Designing a nanobody against a hemoglobin-like flavoprotein

The target is a hemoglobin-like flavoprotein from Reichenbachiella, or possibly one domain of it: MKELTSREIQVLKKSWKDMAPRLHEMTACFYNNLYSIDRALVPSFSDQLAMYKQADKALYSIGFLIASLENLLIANAGIRKIFSEYGATHKKIKLSDSSKVIKAFILAAKSTLRDEWSNETSICWYRLFTILLELLNNRMTYTRPEHLRI

The starting nanobody, numbered sequentially along its chain: EVQLVESGGGLVQPGGSLRLSCAASGRTFNTYFVGWYRQAPGKGRELVAGISSIIGRTGYADSVKGRFTISRDNAKNTLYLQMNSLRPEDTAVYYCAFETLSFSGGDFTDYTYWGQGTLVTVSS

The two are predicted to dock like this:
């Protein structure tokens, strides 16, 4: 099932709305989770400033994406830009590491939102990220992303 | 649409202090990052200090950490850089930057607004 349902869109928009005022806390949790999952993926940035700048840009981009969920194919160029810039900033994170990054994000949202976060919410975010990874690989039209699967 | 005016530069002796201001006007609501850059003669522009807008974290280049403090007054839409214990190597034109991201028609526009710069000279 490639397209998001109206229910999935509602769940994603509501959970993002609940996340927005707590993004500072959630970002700290995300990096802690990533460290626990694979410490090599946590940037040992000599320039922490660049890390915070790009994290904020990624969060801003996710907010725009959530606002565009009904027309996800139209947002394809913007989606590719988000992933390209995230990869460039976090040089040690490869596309093959995407499942670890997604897990770190979902765990951070779950721990931050607690009772506001359900198993359904986790599934919706996992589906969204899976769709985004497929759109990212759209340039290689006959390459299926089995090596990029989460 | 965003206009930035820096002030507060000047000549100061080593060990001295200066406070830079950047008054912003126009639309700033899509700004993901605000910061101070500097450019010494013959060098590229380097990021010195910044504030991530959503996360609210500040950061500093290693060369200024502990000596410089960035702050923002949202009511006045003004960005500050307090510079203490100034050294000759801090001599540069200082620029404030508001880095913005907008999304329209399925595409992102990444644009940086720059001020004209304010000269800081640290010399005996």
């Amino acid at each position: 099932m490639k397209e998001l349902t109206s229910r999935e869109i509602q769940v994603l928009k509501k959970s993002w709305k609940d996340m927005a005022p707590r993004l500072h806390e959630m970002t700290a949790c995300f990096y802690n989770n990533l460290y626990s999952i694979d410490r090599a993926l946590v940037p040992s940035f000599s320039d922490q400033l660049a890390m915070y700048k790009q994290a904020d840009k990624a969060l801003y981009s996710i907010g725009f994406l959530i606002a565009s969920l009904e027309n996800l194919l139209i947002a394809n160029a913007g989606i590719r830009k988000i992933f390209s810039e995230y990869g460039a900033t976090h040089k040690k994170i490869k596309l093959s590491d995407s499942s670890k990054v997604i897990k770190a994000f979902i765990l951070a949202a779950k721990s931050t939102l607690r009772d506001e976060w359900s198993n359904e919410t986790s599934i919706c975010w996992y589906r969204l990220f899976t769709i985004l990874l497929e759109l990212l690989n759209n340039r290689m039209t006959y390459t299926r992303p089995e090596h990029l699967r989460i | 649409e965003v206009q930035l005016v820096e002030s507060g530069g000047g000549l100061v002796q080593p060990g001295g202090s200066l406070r830079l201001s950047c008054a912003a006007s126009g639309r700033t609501f899509n700004t993901y990052f605000v910061g101070w850059y500097r450019q010494a003669p013959g060098k590229g522009r380097e990021l010195v200090a910044g504030i991530s807008s959503i996360i609210g974290r500040t950061g500093y280049a290693d060369s200024v950490k502990g000596r410089f403090t960035i702050s923002r007054d949202n009511a006045k839409n003004t960005l500050y850089l307090q510079m203490n214990s100034l050294r000759p190597e801090d001599t540069a034109v200082y620029y404030c930057a508001f880095e913005t991201l907008s999304f329209s028609g399925g595409d992102f526009t990444d644009y940086t607004y720059w001020g004209q710069g304010t000269l800081v000279t640290v010399s005996s």

All structures here are computed, and every verdict on binding is a prediction rather than a measurement.

1. What happens with alanine in place of Ser52 and arginine in place of Gly56 in the nanobody's CDR2, plus glutamate in place of Asp110 in CDR3? The modelled interaction gets much stronger, and this becomes the working design. Ala52 still rests against target Tyr52 and Asp56, while Arg56 only grazes the target. Glu110 keeps the salt bridge to target Lys57 and now also packs against it. Its extra reach may help, though the three substitutions cannot be separated.

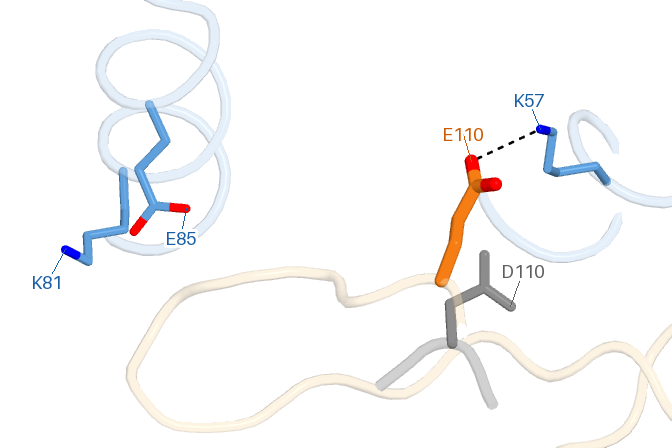
Glutamate in place of Asp110 near target Lys57, Lys81 and Glu85, with the old side chain gray, the new one orange and target residues blue. Throughout, dashed lines are the polar contacts of just the one model drawn; the text counts only contacts that most of the models share.

2. How does CDR1 fare with glutamine in place of both Tyr32 and Phe33? The predicted loss is large, with no reliable pose, so the pair is dropped. The two rings cover target Leu49, Lys53, Asp56, Lys57 and Tyr60. Flexible, polar glutamine is probably a poor substitute for their broad, flat surfaces.

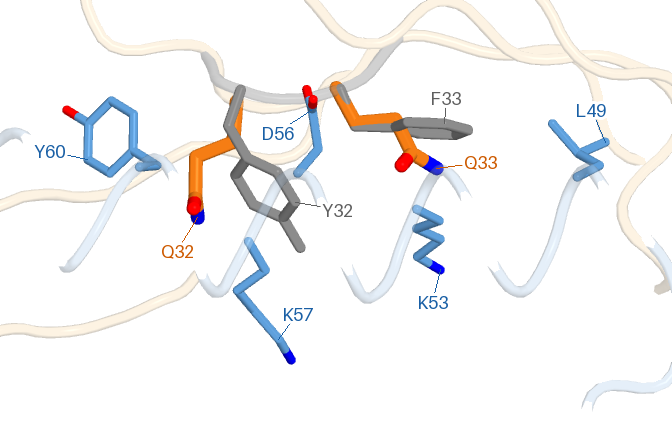
Glutamine in place of Tyr32 and Phe33, laid onto the earlier pose, with target Leu49, Lys53, Asp56, Lys57 and Tyr60.

3. What about arginine in place of Ile55 in CDR2 and methionine in place of Phe103 in CDR3? This is predicted to be severely damaging and is set aside. Ile55 lies against target Leu23, His24 and Tyr52, and Phe103 against target Phe64 and Ile74. The variant has no trustworthy pose, but adding a charge at one largely nonpolar patch and removing a ring from another could both be costly.

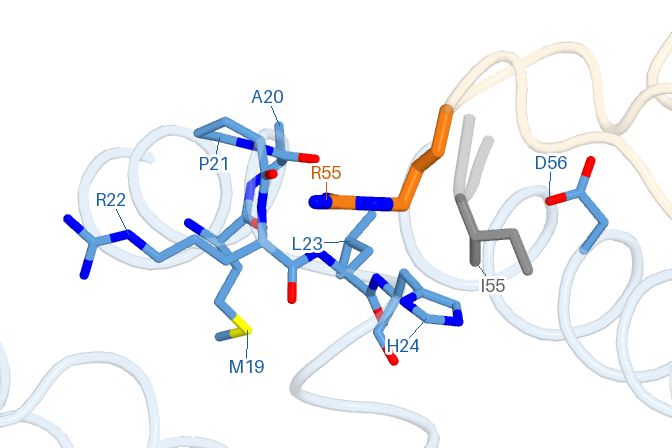
Arginine in place of Ile55, laid onto the earlier pose, near target Leu23, His24 and Asp56.

4. And phenylalanine in place of Ile55, with serine in place of Leu101 in CDR3? The variant underperforms badly in silico, leaving the working design unchanged. Phe55 reaches target Pro21 but gives up target Tyr52 and the backbone hydrogen bond to target Asp56. Ser101 still touches target Tyr60, without the backbone hydrogen bond that leucine makes. New contacts elsewhere apparently fail to compensate.

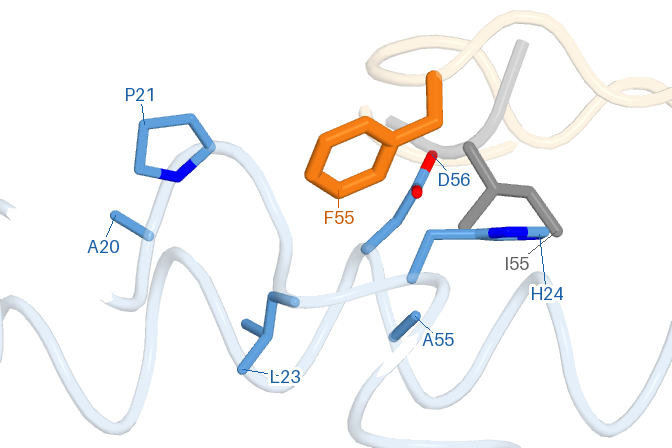
Phenylalanine in place of Ile55, with the old binder laid onto the new pose, near target Pro21, Leu23, His24 and Asp56.

5. What follows from valine in place of Ile54 and tyrosine in place of Gly59 in CDR2, with aspartate in place of Glu110? A large predicted loss follows, and none is kept. Val54 preserves isoleucine's contacts. Tyr59 gains target His24, Leu49 and Tyr52, but the binder's Ala52 and Arg57 lose that same tyrosine, which suggests crowding. Asp110 pairs with target Lys57 and Lys81, yet stops packing on Lys57 and sits near the like-charged target Glu85.

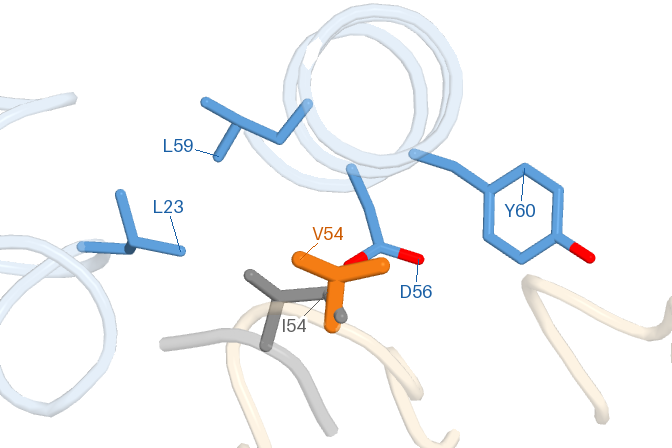
Valine in place of Ile54 among target Leu23, Asp56, Leu59 and Tyr60.

6. What does tyrosine in place of Phe33 do, alongside arginine in place of Gly106 in CDR3? The modelled interaction gets much weaker, so the working design stands. Tyr33 holds target Lys53 but loses target Leu49, perhaps because a hydroxyl suits that nonpolar neighbour poorly. Arg106 finds no stable partner, and the binder's Phe108 loses target Phe64, hinting at a disturbed loop.

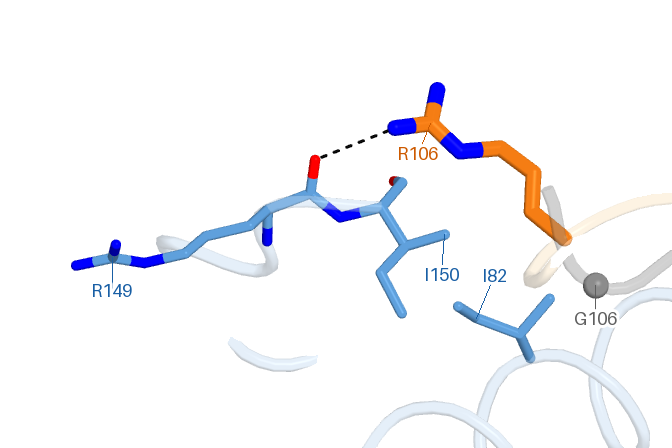
Arginine in place of Gly106, with the old binder laid onto the new pose, shown with target Ile82, Arg149 and Ile150.

7. Suppose tyrosine in place of Phe33 comes with alanine in place of Gly59 and asparagine in place of Phe103? The predicted effect is strongly negative, and all three are discarded. With no dependable pose, any explanation is tentative. One suspect is the small, polar Asn103, which is ill suited to covering target Phe64 and Ile74.

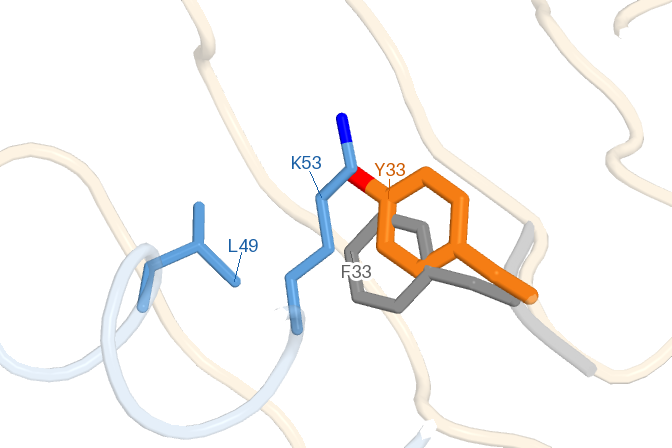
Tyrosine in place of Phe33, laid onto the earlier pose, beside target Leu49 and Lys53.

8. How does CDR2 respond to leucine in place of Ser53 and glycine in place of both Arg56 and Arg57? The variant underperforms in silico and is not adopted. Leu53 retains the backbone hydrogen bond to target Asp56, and Arg56 has little contact to lose. The likelier cost is the binder's Arg57, which hydrogen bonds to target His24 and lies along it and target Tyr52. Glycine scarcely reaches either.

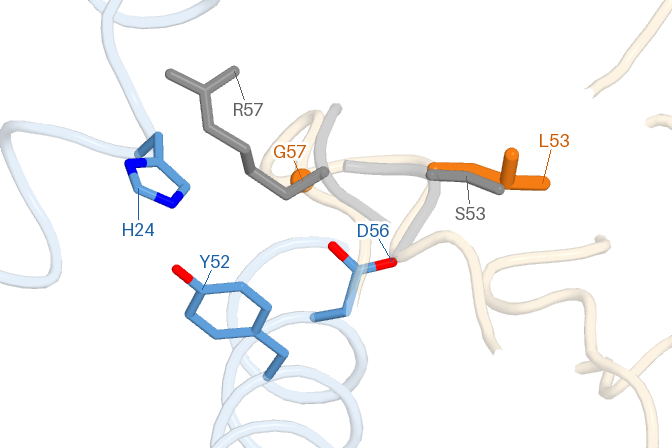
Glycine in place of Arg57 and leucine in place of Ser53, with target His24, Tyr52 and Asp56.

9. What comes of serine in place of Ala52 and lysine in place of Gly59? The result is a heavy predicted loss, without a credible pose, and neither is retained. Serine restores the starting residue beside target Tyr52 and Asp56. Lysine brings a long, charged chain where glycine just brushes target Leu49 and Tyr52, and may fit poorly there.

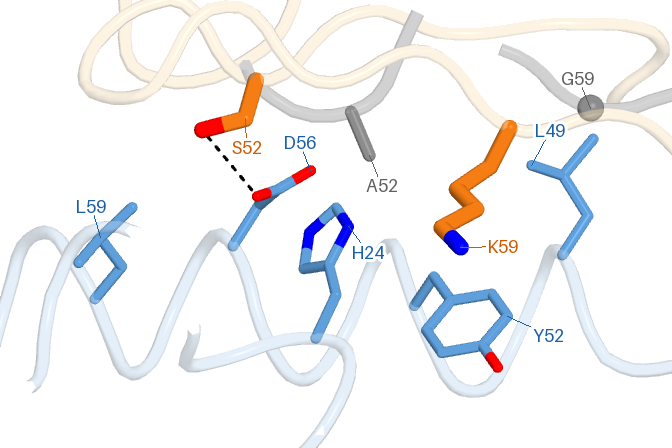
Serine in place of Ala52 and lysine in place of Gly59, with target His24, Leu49, Tyr52 and Asp56.

10. What if leucine in place of Ser53 is paired with proline in place of Phe108 in CDR3? This is predicted to be advantageous and becomes the working design. Leu53 again keeps the backbone bond to target Asp56. Pro108 packs against target Lys81 where phenylalanine met target Phe64, and the binder's Phe103 trades target Ile74 for Tyr60 and Ser61. Proline's rigidity may settle the loop favorably, although leucine could contribute too.

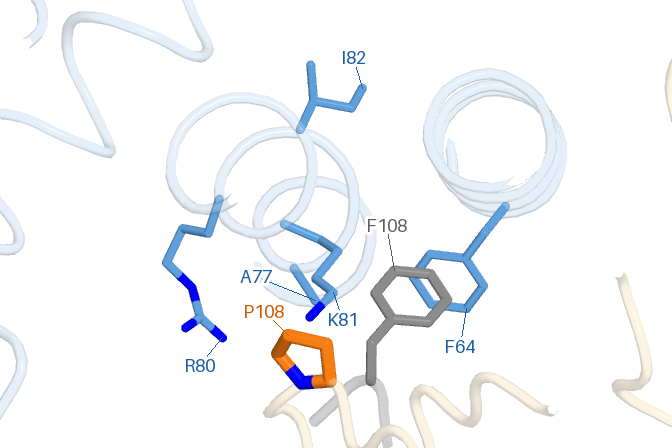
Proline in place of Phe108, with target Phe64, Ala77, Arg80 and Lys81.

11. Where does glycine in place of Asn30 in CDR1 lead, together with valine in place of Ile54? It leads to a predicted gain, and both are carried forward. Gly30 gives up a hydrogen bond to target Tyr60, while Val54 keeps the same contacts with target Asp56, Leu59 and Tyr60. The contacts do not explain the improvement, but they do suggest that valine was not the main problem in step 5.

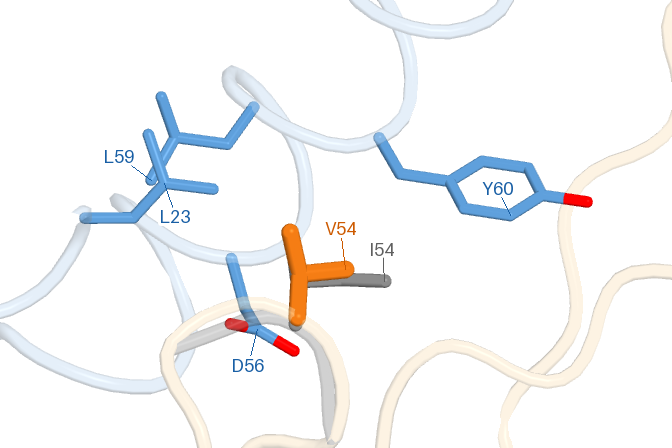
Valine in place of Ile54, shown against target Leu23, Asp56, Leu59 and Tyr60.

12. What of arginine in place of Gly30 and valine in place of Ile55? The modelled interaction weakens sharply, and the pair is rejected. Arg30, like glycine, only skims target Tyr60. Val55 keeps its backbone bond to target Asp56 but exchanges target Leu23 and Tyr52 for packing on Thr27 and Asp56. With steps 3 and 4, this suggests a site that favors isoleucine's particular shape.

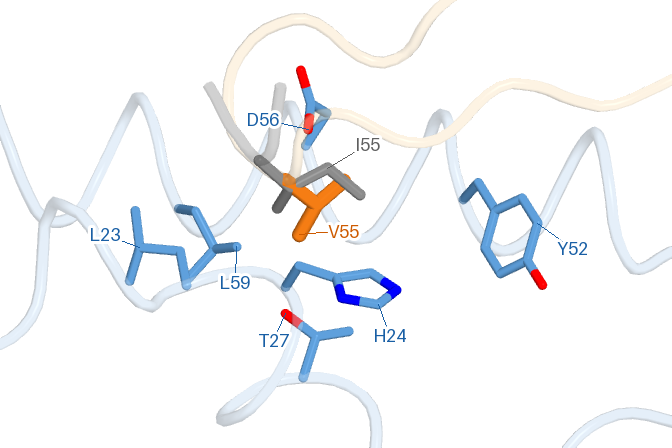
Valine in place of Ile55 near target Leu23, His24, Thr27, Tyr52 and Asp56.

13. How do leucine in place of Gly30 and isoleucine in place of Phe103 compare? They underperform by a wide margin in silico and are left behind. Leu30 adds a backbone hydrogen bond to target Tyr60. However, Phe103 by now spans target Tyr60, Ser61, Phe64, Ala77 and Gly78, and isoleucine keeps only Phe64. The binder's Gly106 also loses its backbone bond to target Arg80. Being nonpolar seems insufficient at position 103.

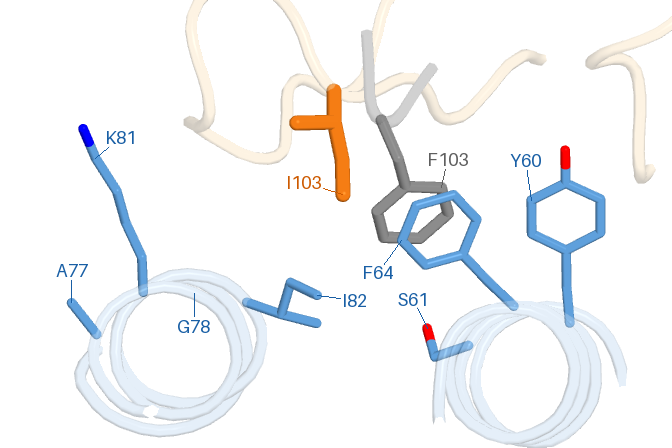
Isoleucine in place of Phe103 among target Tyr60, Ser61, Phe64, Ala77 and Gly78.

14. What happens when charges are conserved, with lysine in place of Arg57 and aspartate in place of Glu110? The predicted effect is negative, so the working design stays. Lys57 on the binder still packs against target His24 and Tyr52, but the hydrogen bond to the histidine is gone. Asp110 keeps salt bridges to target Lys57 and Lys81 while losing glutamate's packing on both. Shape and length appear to matter alongside charge.

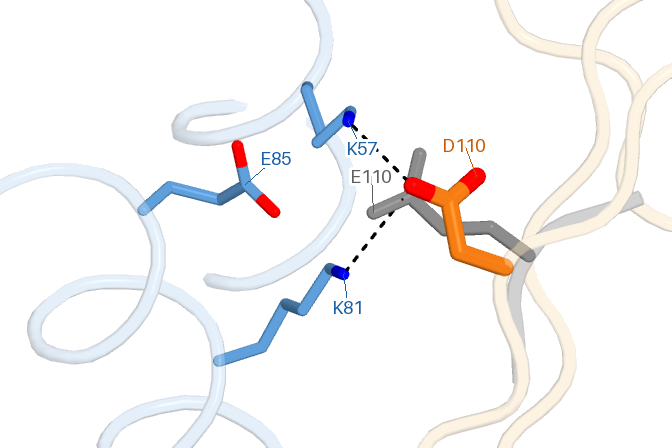
Aspartate in place of Glu110, with target Lys57, Lys81 and Glu85.

15. And threonine in place of Glu99 in CDR3, again with aspartate in place of Glu110? The combination is predicted to be highly damaging and is not kept. Short, neutral Thr99 cannot replace the salt bridge to target Lys53, and Asp110 now pairs only with target Lys57. The binder's Gly106 loses target Arg80 as well, so CDR3 probably loses much of its hold on this positively charged surface.

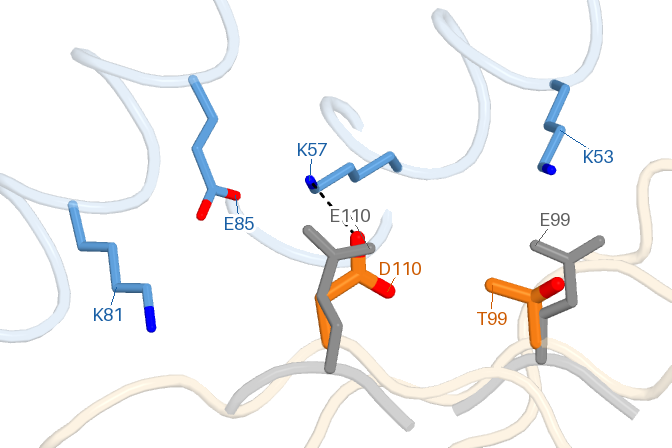
Threonine in place of Glu99 and aspartate in place of Glu110, with target Lys53, Lys57, Lys81 and Glu85.

16. What is the effect of phenylalanine in place of Leu53 and serine in place of Gly59? A steep predicted loss rules the pair out. Phe53 lacks the backbone bond to target Asp56 that serine and leucine both make, and Ser59 hardly meets the target. The binder's Ile55 also loses target Leu23, and its Arg57 loses the hydrogen bond to target His24, as though CDR2 has shifted.

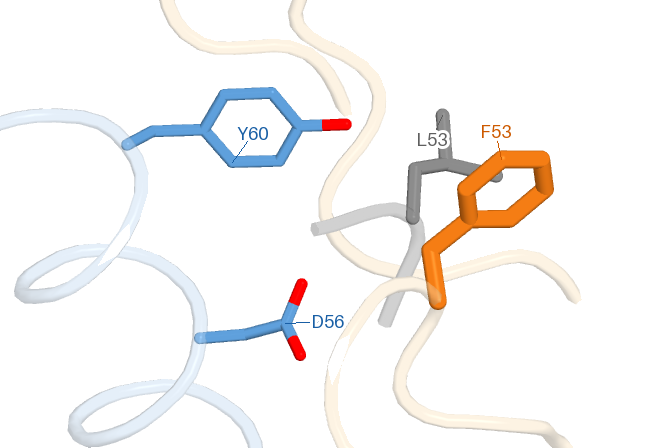
Phenylalanine in place of Leu53 beside target Asp56 and Tyr60.

17. What about methionine in place of Val54 and tryptophan in place of Gly59? The modelled interaction gets weaker, and neither is adopted. Met54 reproduces valine's contacts, and Trp59 packs onto target Leu49 and Tyr52. Meanwhile the binder's Tyr32, Ala52 and Ile55 lose target Tyr60, Asp56 and Leu23, respectively. The added bulk may win its contacts at the expense of existing ones.

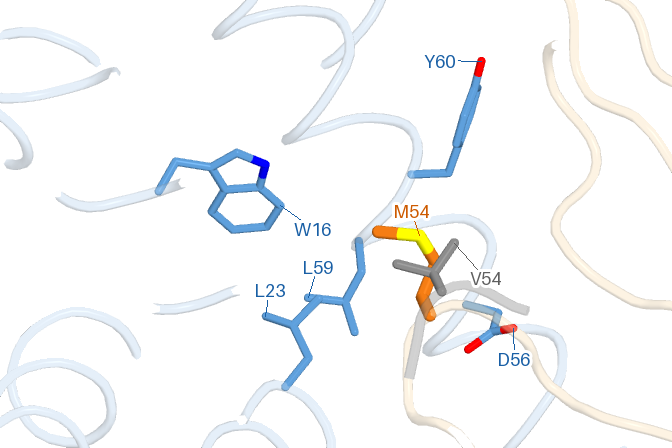
Methionine in place of Val54, with target Trp16, Leu23, Asp56, Leu59 and Tyr60.

18. How does the design fare with isoleucine in place of Phe33 and methionine in place of Phe103? It underperforms severely in silico, and both rings stay. Ile33 touches target Lys53 but misses target Leu49. Met103 retains target Ser61 and Phe64 while losing Tyr60, Ala77 and Gly78. Each substitution covers less of the target, which plausibly accounts for the decline.

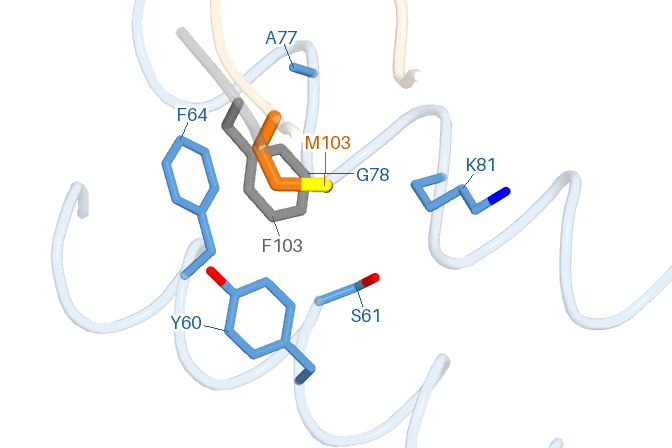
Methionine in place of Phe103 among target Tyr60, Ser61, Phe64, Ala77 and Gly78.

The best design overall comes from step 11 and carries Gly30, Ala52, Leu53, Val54, Arg56, Pro108 and Glu110. It has a confidently modelled interface and far outperforms the start in silico.

Its sequence is: EVQLVESGGGLVQPGGSLRLSCAASGRTFGTYFVGWYRQAPGKGRELVAGIALVIRRTGYADSVKGRFTISRDNAKNTLYLQMNSLRPEDTAVYYCAFETLSFSGGDPTEYTYWGQGTLVTVSS

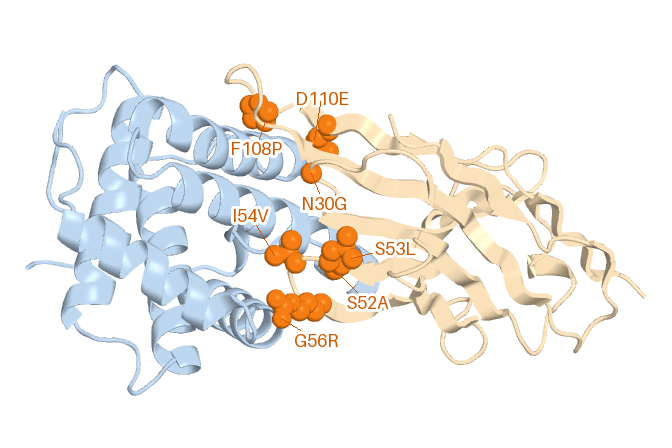
The final complex, with the target pale blue, the binder pale orange and the side chains that differ from the start as orange spheres.

So what does this target want from a binder? Since the substitutions come in groups, the preferences are inferences. Along the helix bearing target Lys53 to Phe64, the predictions favor broad aromatic side chains: the binder's Tyr32, Phe33 and especially Phe103, with Leu101 alongside. They favor a CDR2 whose backbone at positions 53 to 55 hydrogen bonds to target Asp56, with an aliphatic residue at 54, isoleucine at 55 against target Leu23, and arginine at 57 against target His24.

The target's positive charges call for acidic partners: Glu99 for target Lys53, Asp107 for target Arg80, and Glu110, rather than the shorter aspartate, for target Lys57 and Lys81. Proline at binder position 108 suits the approach to Lys81. The predictions argue against replacing the aromatic rings at 32, 33 and 103, enlarging the binder's Gly30, Gly59 or Gly106, and adding bulk that makes new contacts while displacing established ones.